The surface this binder covered, on a Rieske (2Fe-2S) iron-sulfur domain protein from Methanosarcinales, was mostly loops, with a few residues from strands. It mixed aromatic and aliphatic side chains with histidines and charged groups.

The target sequence: MDIKGVQVISAGSWVYVMDEKDLKEESPVSVSVNRTSIMLVKKSGKIYAVSNKCAHMECPLSRGTLDGYTIKCPCHDWIFDIRTGEFLVAKEIKIPVFRCMVSNQKIMIDMEGVKL

The starting design, a helical minibinder of 81 residues: GERERRELAQLVFVWFLRRVAAQRGQTTPSLAETRRLVRVFDAFMRSLSSRTVDRLLRAYQQGDSAYMQQMLRRFEEALRQ

All structures and binding effects described here were computed, not measured. Each variant was made from, and compared with, the best design so far, called the working design. Substitutions were always in the binder.

The first variant put leucine in place of Val14, isoleucine in place of Thr27 and glutamate in place of Asp42. Val14, in helix 1, rested against target Ala90, while the other two grazed target Glu92 and Met57, respectively. Introducing these substitutions was predicted to lower binding sharply. No reliable pose emerged to show why.

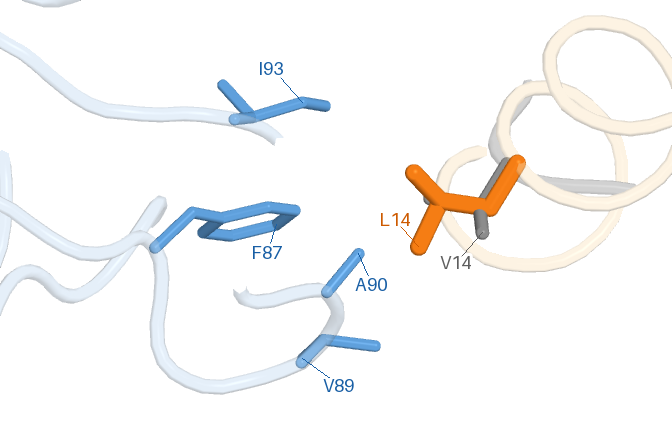
Leucine (orange) in place of Val14 (gray), with target Phe87, Val89, Ala90 and Ile93 (blue). These views use one predicted model apiece and draw its polar contacts as dashes; the text goes by what most predictions agree on, which may be fewer bonds.

Next came arginine in place of Gln10, glutamine in place of Arg18 and aspartate in place of Thr34. Gln10 lay against target Trp78 and Phe87, Arg18 formed a salt bridge with target Glu92, and Thr34 touched target Ile93. Predicted binding afterward was much reduced, and the binder's placement uncertain. Removing a charge pair or putting charges beside nonpolar groups could each have hurt.

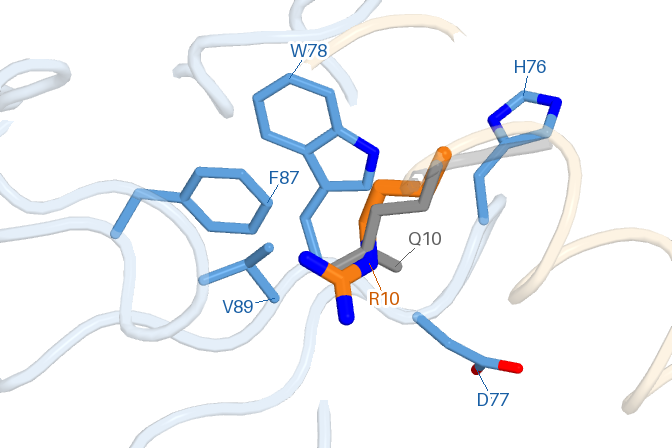
Arginine in place of Gln10, overlaid on the earlier pose, with target Trp78 and Phe87.

Isoleucine in place of Thr34, the helix 2 residue against target Ile93, was evaluated alone. This binder was expected to bind about as strongly as the working design and was not kept. The larger side chain still met Ile93 and found no new partner.

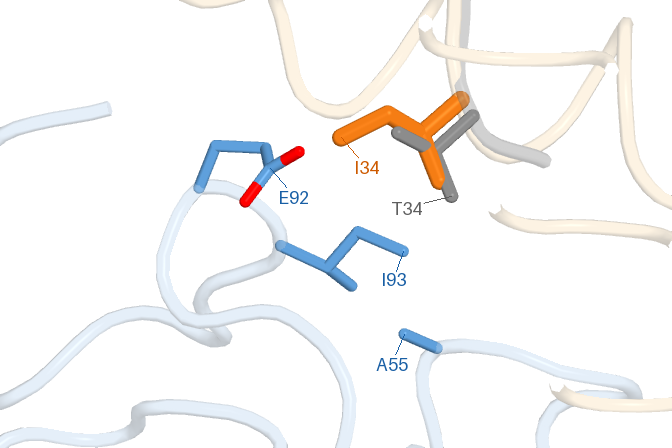
Isoleucine in place of Thr34, with target Ala55, Glu92 and Ile93.

Helix 1 then received isoleucine in place of Arg6, arginine in place of Leu11 and leucine in place of Arg18. Arg6 skimmed target Cys75, His76 and Asp77, Leu11 brushed target Val89, and Arg18 paired with target Glu92. Following these substitutions, predicted binding fell steeply, with no dependable pose. Leucine cannot form a salt bridge, which may have contributed.

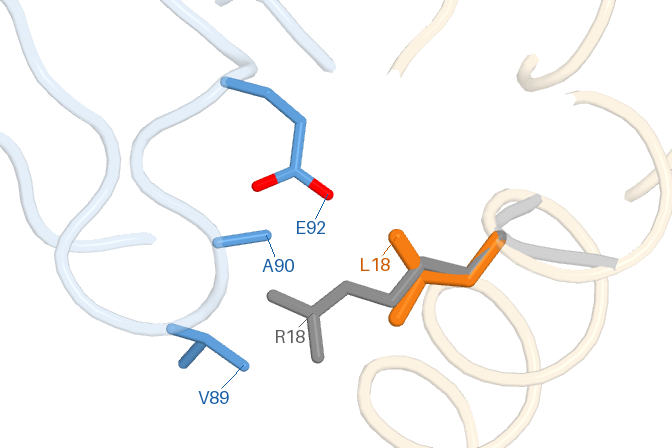
Leucine in place of Arg18, overlaid on the earlier pose, with target Val89, Ala90 and Glu92.

Another variant had tyrosine in place of Gln10, isoleucine in place of Leu11 and glycine in place of Pro29. Gln10 met target Trp78 and Phe87, Leu11 just reached target Val89, and Pro29, in a loop, leaned on target Glu92. Introducing them greatly lowered modelled binding and left the pose unresolved. Tyrosine's bulk or a floppier loop might have been responsible.

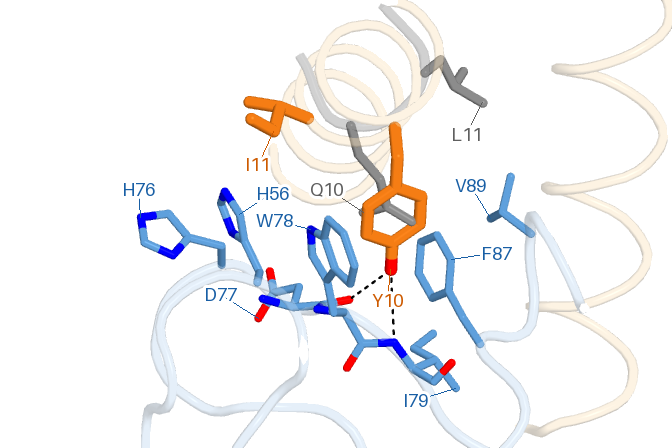
Tyrosine in place of Gln10 and isoleucine in place of Leu11, with target Trp78, Phe87 and Val89.

Valine in place of Thr34 again changed the neighbor of target Ile93. Predicted binding improved, and this became the working design. Valine kept that contact, and binder Gln10 gained a hydrogen bond to the backbone of target Asp77. Trading a hydroxyl for a methyl without adding much bulk may have subtly reseated the binder.

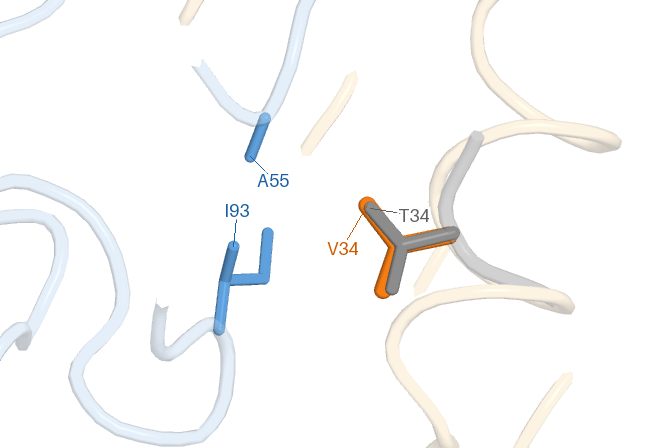
Valine in place of Thr34, with target Ala55 and Ile93.

Phenylalanine in place of Arg3 was evaluated with glycine in place of Asp42. Arg3 sat near the like charge of target Lys72, and Asp42 now hydrogen-bonded to target His56. This binder was predicted to bind more weakly. Neither new residue held a steady contact, although binder Arg35 gained some. Losing the hydrogen bond, or loosening helix 2 with glycine, may have outweighed any relief from repulsion.

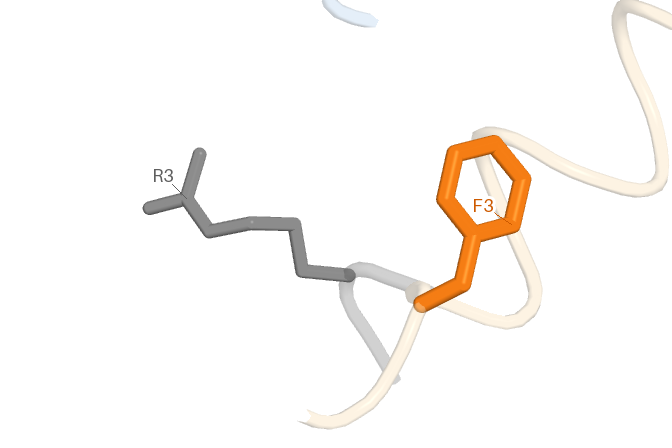
Phenylalanine in place of Arg3, with the earlier binder overlaid on the new pose.

Leucine in place of Met68 altered a helix 4 position with no lasting target contact. Following this substitution, computed binding was essentially unaltered, and methionine stayed. Leucine also made no steady contact, though binder Arg6 lost its packing against target His76.

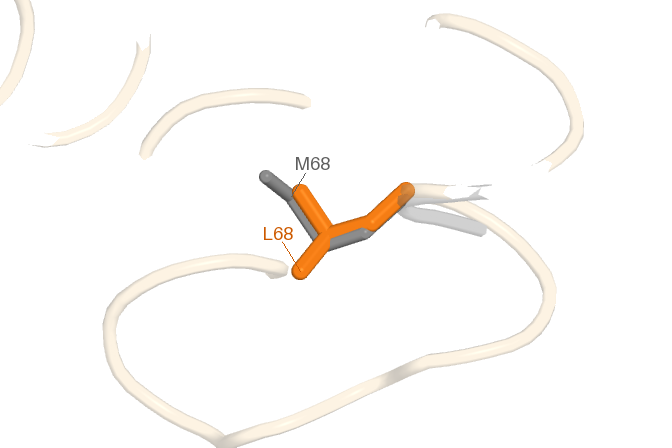
Leucine in place of binder Met68.

Alanine in place of Arg46 removed a helix 2 charge that had no regular partner on the target. Introducing it left predicted binding intact, and the working design stood. Alanine found no partner either, suggesting this side chain mattered little.

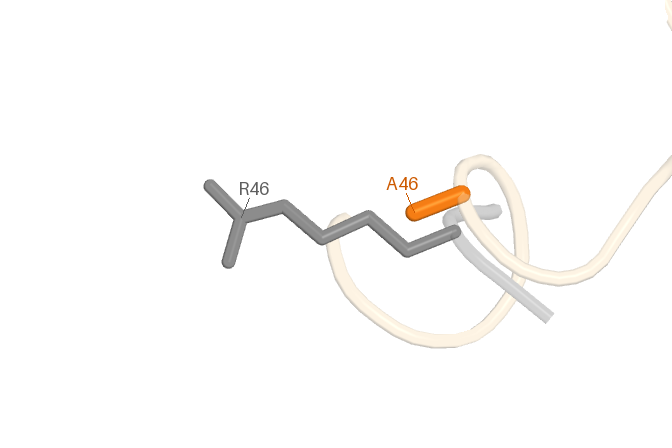
Alanine in place of binder Arg46.

Glutamate in place of Gln10 came with isoleucine in place of Leu17. On the target, Gln10 now hydrogen-bonded to the backbone of His76 and Asp77 and touched Trp78, while Leu17 met Ile93. Predicted binding afterward was greatly reduced. Glutamate lay against target Trp78, Phe87 and Val89 without those bonds, and isoleucine scarcely reached Ile93. Charged glutamate lacks glutamine's hydrogen-bond donor, a plausible part of the loss.

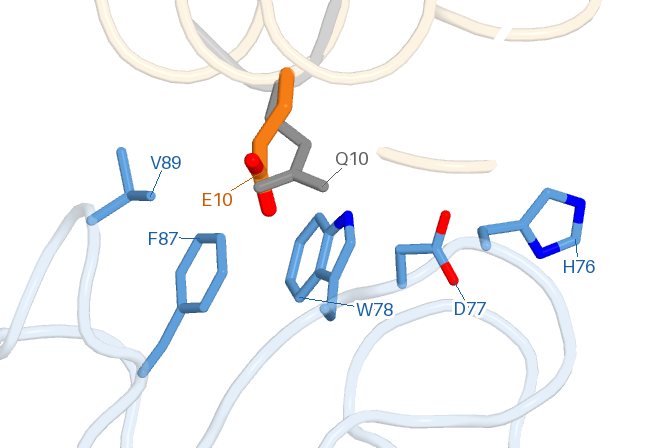
Glutamate in place of Gln10, with target His76, Asp77 and Trp78.

Asparagine in place of Arg6 was evaluated with serine in place of Val38. Arg6 touched target His76 and formed a salt bridge with Asp77, and Val38 sat against target His56 and Trp78. This binder was predicted to bind more strongly and became the working design. Asparagine hydrogen-bonded to Asp77, and serine still touched His56. Binder Arg35 and Arg39 gained contacts around that histidine, while binder Leu17 and Pro29 lost theirs elsewhere. Smaller side chains may have let helix 2 settle, though neither was tested alone.

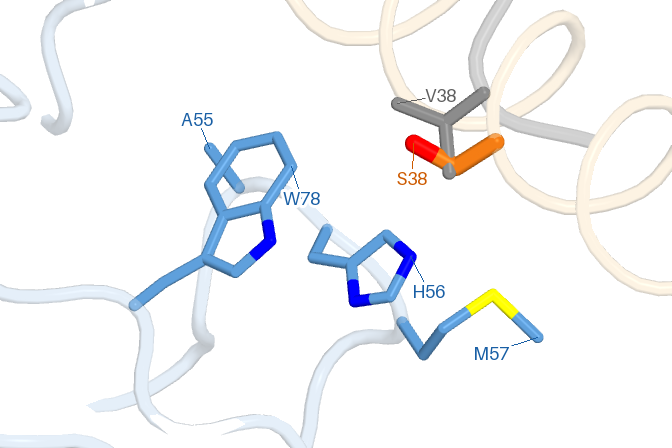
Serine in place of Val38, with target Ala55, His56, Met57 and Trp78.

Then came valine in place of Gln10, which bonded to the target backbone, and threonine in place of Ser38, beside target His56. Following these substitutions, modelled binding dropped sharply. Threonine added a hydrogen bond to the His56 backbone, but valine offered only packing, and binder Asn6 lost its bond to target Asp77. Nonpolar contact apparently could not replace glutamine's bonds.

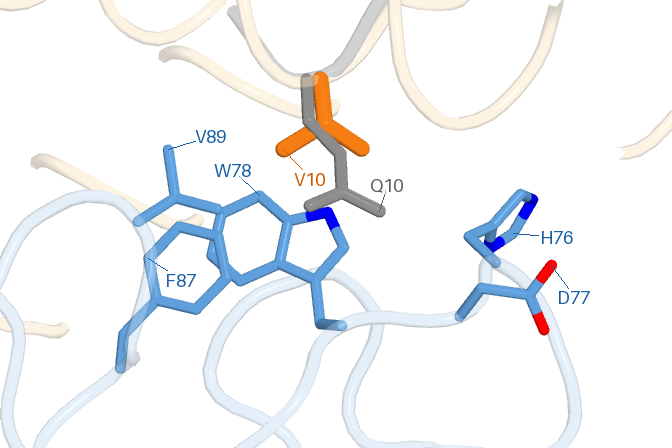
Valine in place of Gln10, with target Trp78, Phe87 and Val89.

Glutamine in place of Glu76 neutralized a residue in the binder's helix 4 that made no steady target contact. Introducing it left predicted binding about level, probably because glutamine made none either. It was not carried forward.

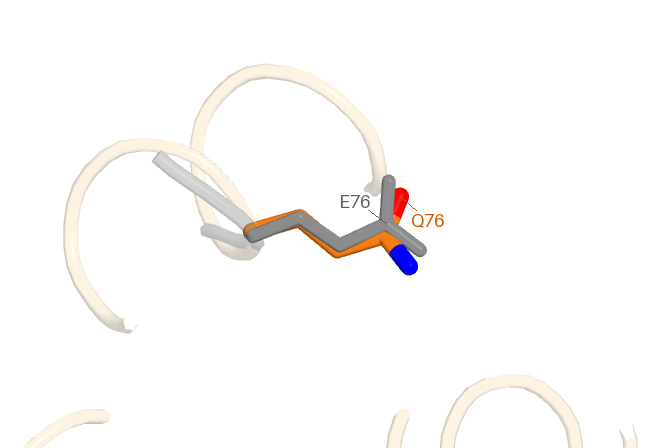
Glutamine in place of binder Glu76.

Lysine in place of Arg18 changed the salt-bridge partner of target Glu92. Predicted binding afterward was reduced. The bridge survived, and binder Val14 lost touch with target Val89 while binder Gln10 and Leu17 gained packing. These mixed changes gave no clear explanation, but positive charge alone seemed insufficient.

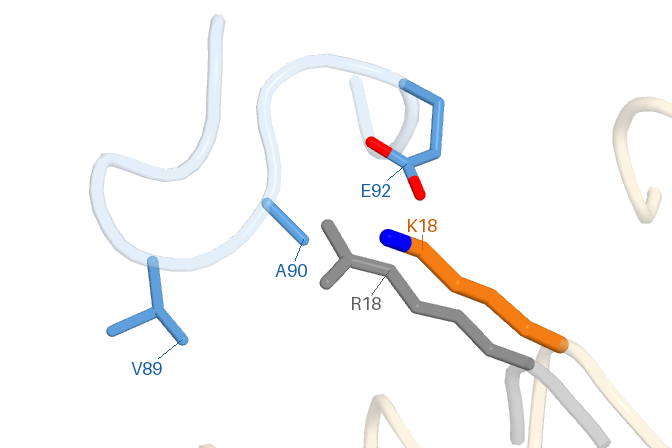
Lysine in place of Arg18, with target Val89, Ala90 and Glu92.

Lysine in place of Leu11, which grazed target Val89, was evaluated with glutamine in place of Ser38, against target His56. This binder was expected to bind far more weakly. Lysine stayed peripheral and glutamine hydrogen-bonded to His56, but binder Asn6 lost its bond to target Asp77, and binder Arg35 traded a backbone bond from target Lys53 to Ala55. The longer glutamine may have displaced its neighbors.

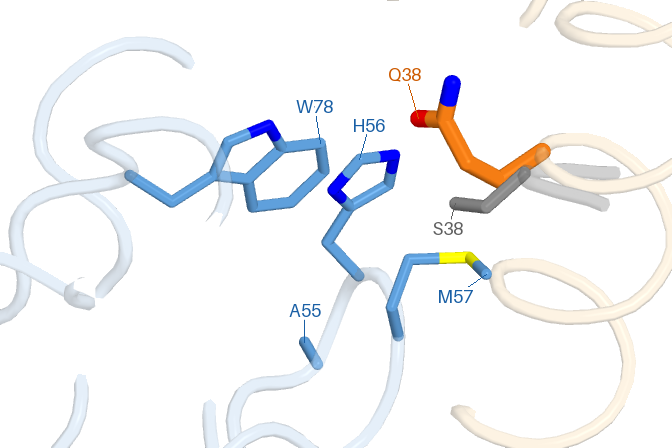
Glutamine in place of Ser38, with target Ala55, His56, Met57 and Trp78.

Another variant combined asparagine in place of Gln10, phenylalanine in place of Leu31 and lysine in place of Arg39. On the target, Gln10 held the His76 and Asp77 backbone, Leu31 touched Ala55 and Pro96, and Arg39 touched Met57. Following these substitutions, computed binding was much reduced. Phenylalanine added target Ile95 and lysine kept Met57, but asparagine bonded to His76 and Trp78, missing Asp77. Binder Asn6 and Arg35 also lost hydrogen bonds, perhaps because the shorter amide or bulkier ring shifted the fit.

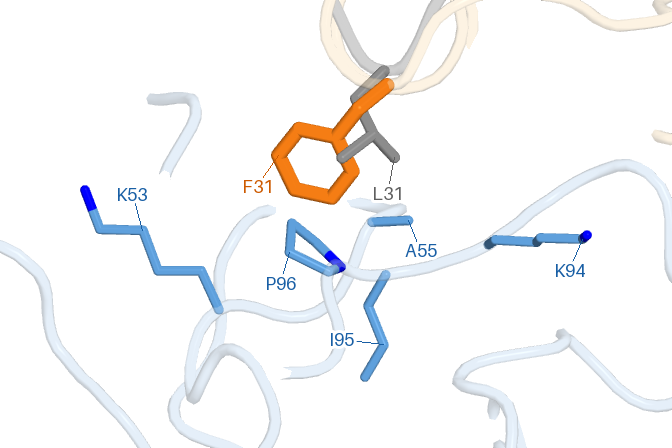
Phenylalanine in place of Leu31, with target Ala55, Ile95 and Pro96.

Next were leucine in place of Ala21 and glutamate in place of Gln23, in helix 1, with glutamate in place of Tyr60, in helix 3. None of the old residues steadily touched the target. Introducing the three raised predicted binding, giving a new working design. The replacements made no steady contacts either, yet binder Asn6, Gln10 and Pro29 gained packing against target His76, Phe87 and Glu92, respectively. The effect was presumably indirect, and no single substitution could be credited.

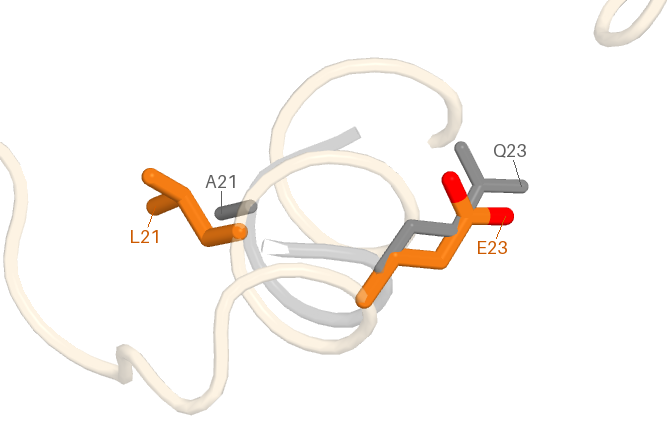
Leucine in place of Ala21 and glutamate in place of Gln23 on the binder.

Threonine in place of Val34 restored the original residue where valine now touched target Ala55, Trp78 and Ile93. Predicted binding afterward was about unchanged, and valine stayed. Threonine made the same contacts, suggesting that valine's earlier advantage depended on its surroundings.

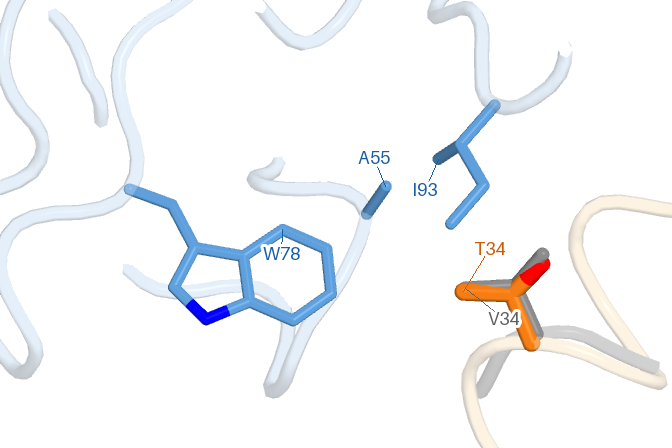
Threonine in place of Val34, with target Ala55, Trp78 and Ile93.

The best design overall carried Asn6, Leu21, Glu23, Val34, Ser38 and Glu60. It had a confidently modelled interface and was predicted to bind far better than the start.

Its sequence: GERERNELAQLVFVWFLRRVLAERGQTTPSLAEVRRLSRVFDAFMRSLSSRTVDRLLRAEQQGDSAYMQQMLRRFEEALRQ

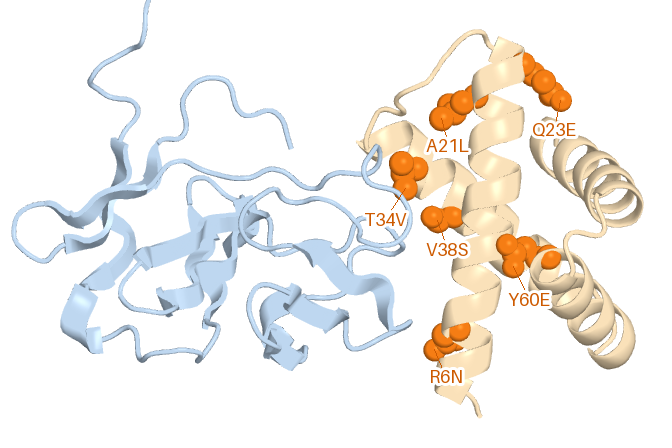
The final complex, with the target pale blue, the binder pale orange and the substituted side chains as orange spheres.

The predictions favored an interface carried by helices 1 and 2. In helix 1, that meant glutamine at 10 to reach the backbone of target His76 and Asp77, asparagine at 6 to bond with Asp77, and arginine rather than lysine at 18 for target Glu92. The binder's nonpolar Phe13 and Val14 covered target Trp78, Val89 and Ala90. Every variant replacing Gln10 fared far worse, though each carried other substitutions too.

In helix 2, they favored leucine at 31 against target Ala55 and Pro96, a compact branched residue at 34 against target Ile93, and a small serine at 38, introduced together with Asn6. Binder Arg35, Arg39 and Asp42 engaged target Glu58, Met57 and His56, respectively. Although the evidence came from combined substitutions, the predictions argued against charge at 10 or 34, a long side chain at 38, glycine at 42, and giving up hydrogen bonds to the target's backbone for extra packing.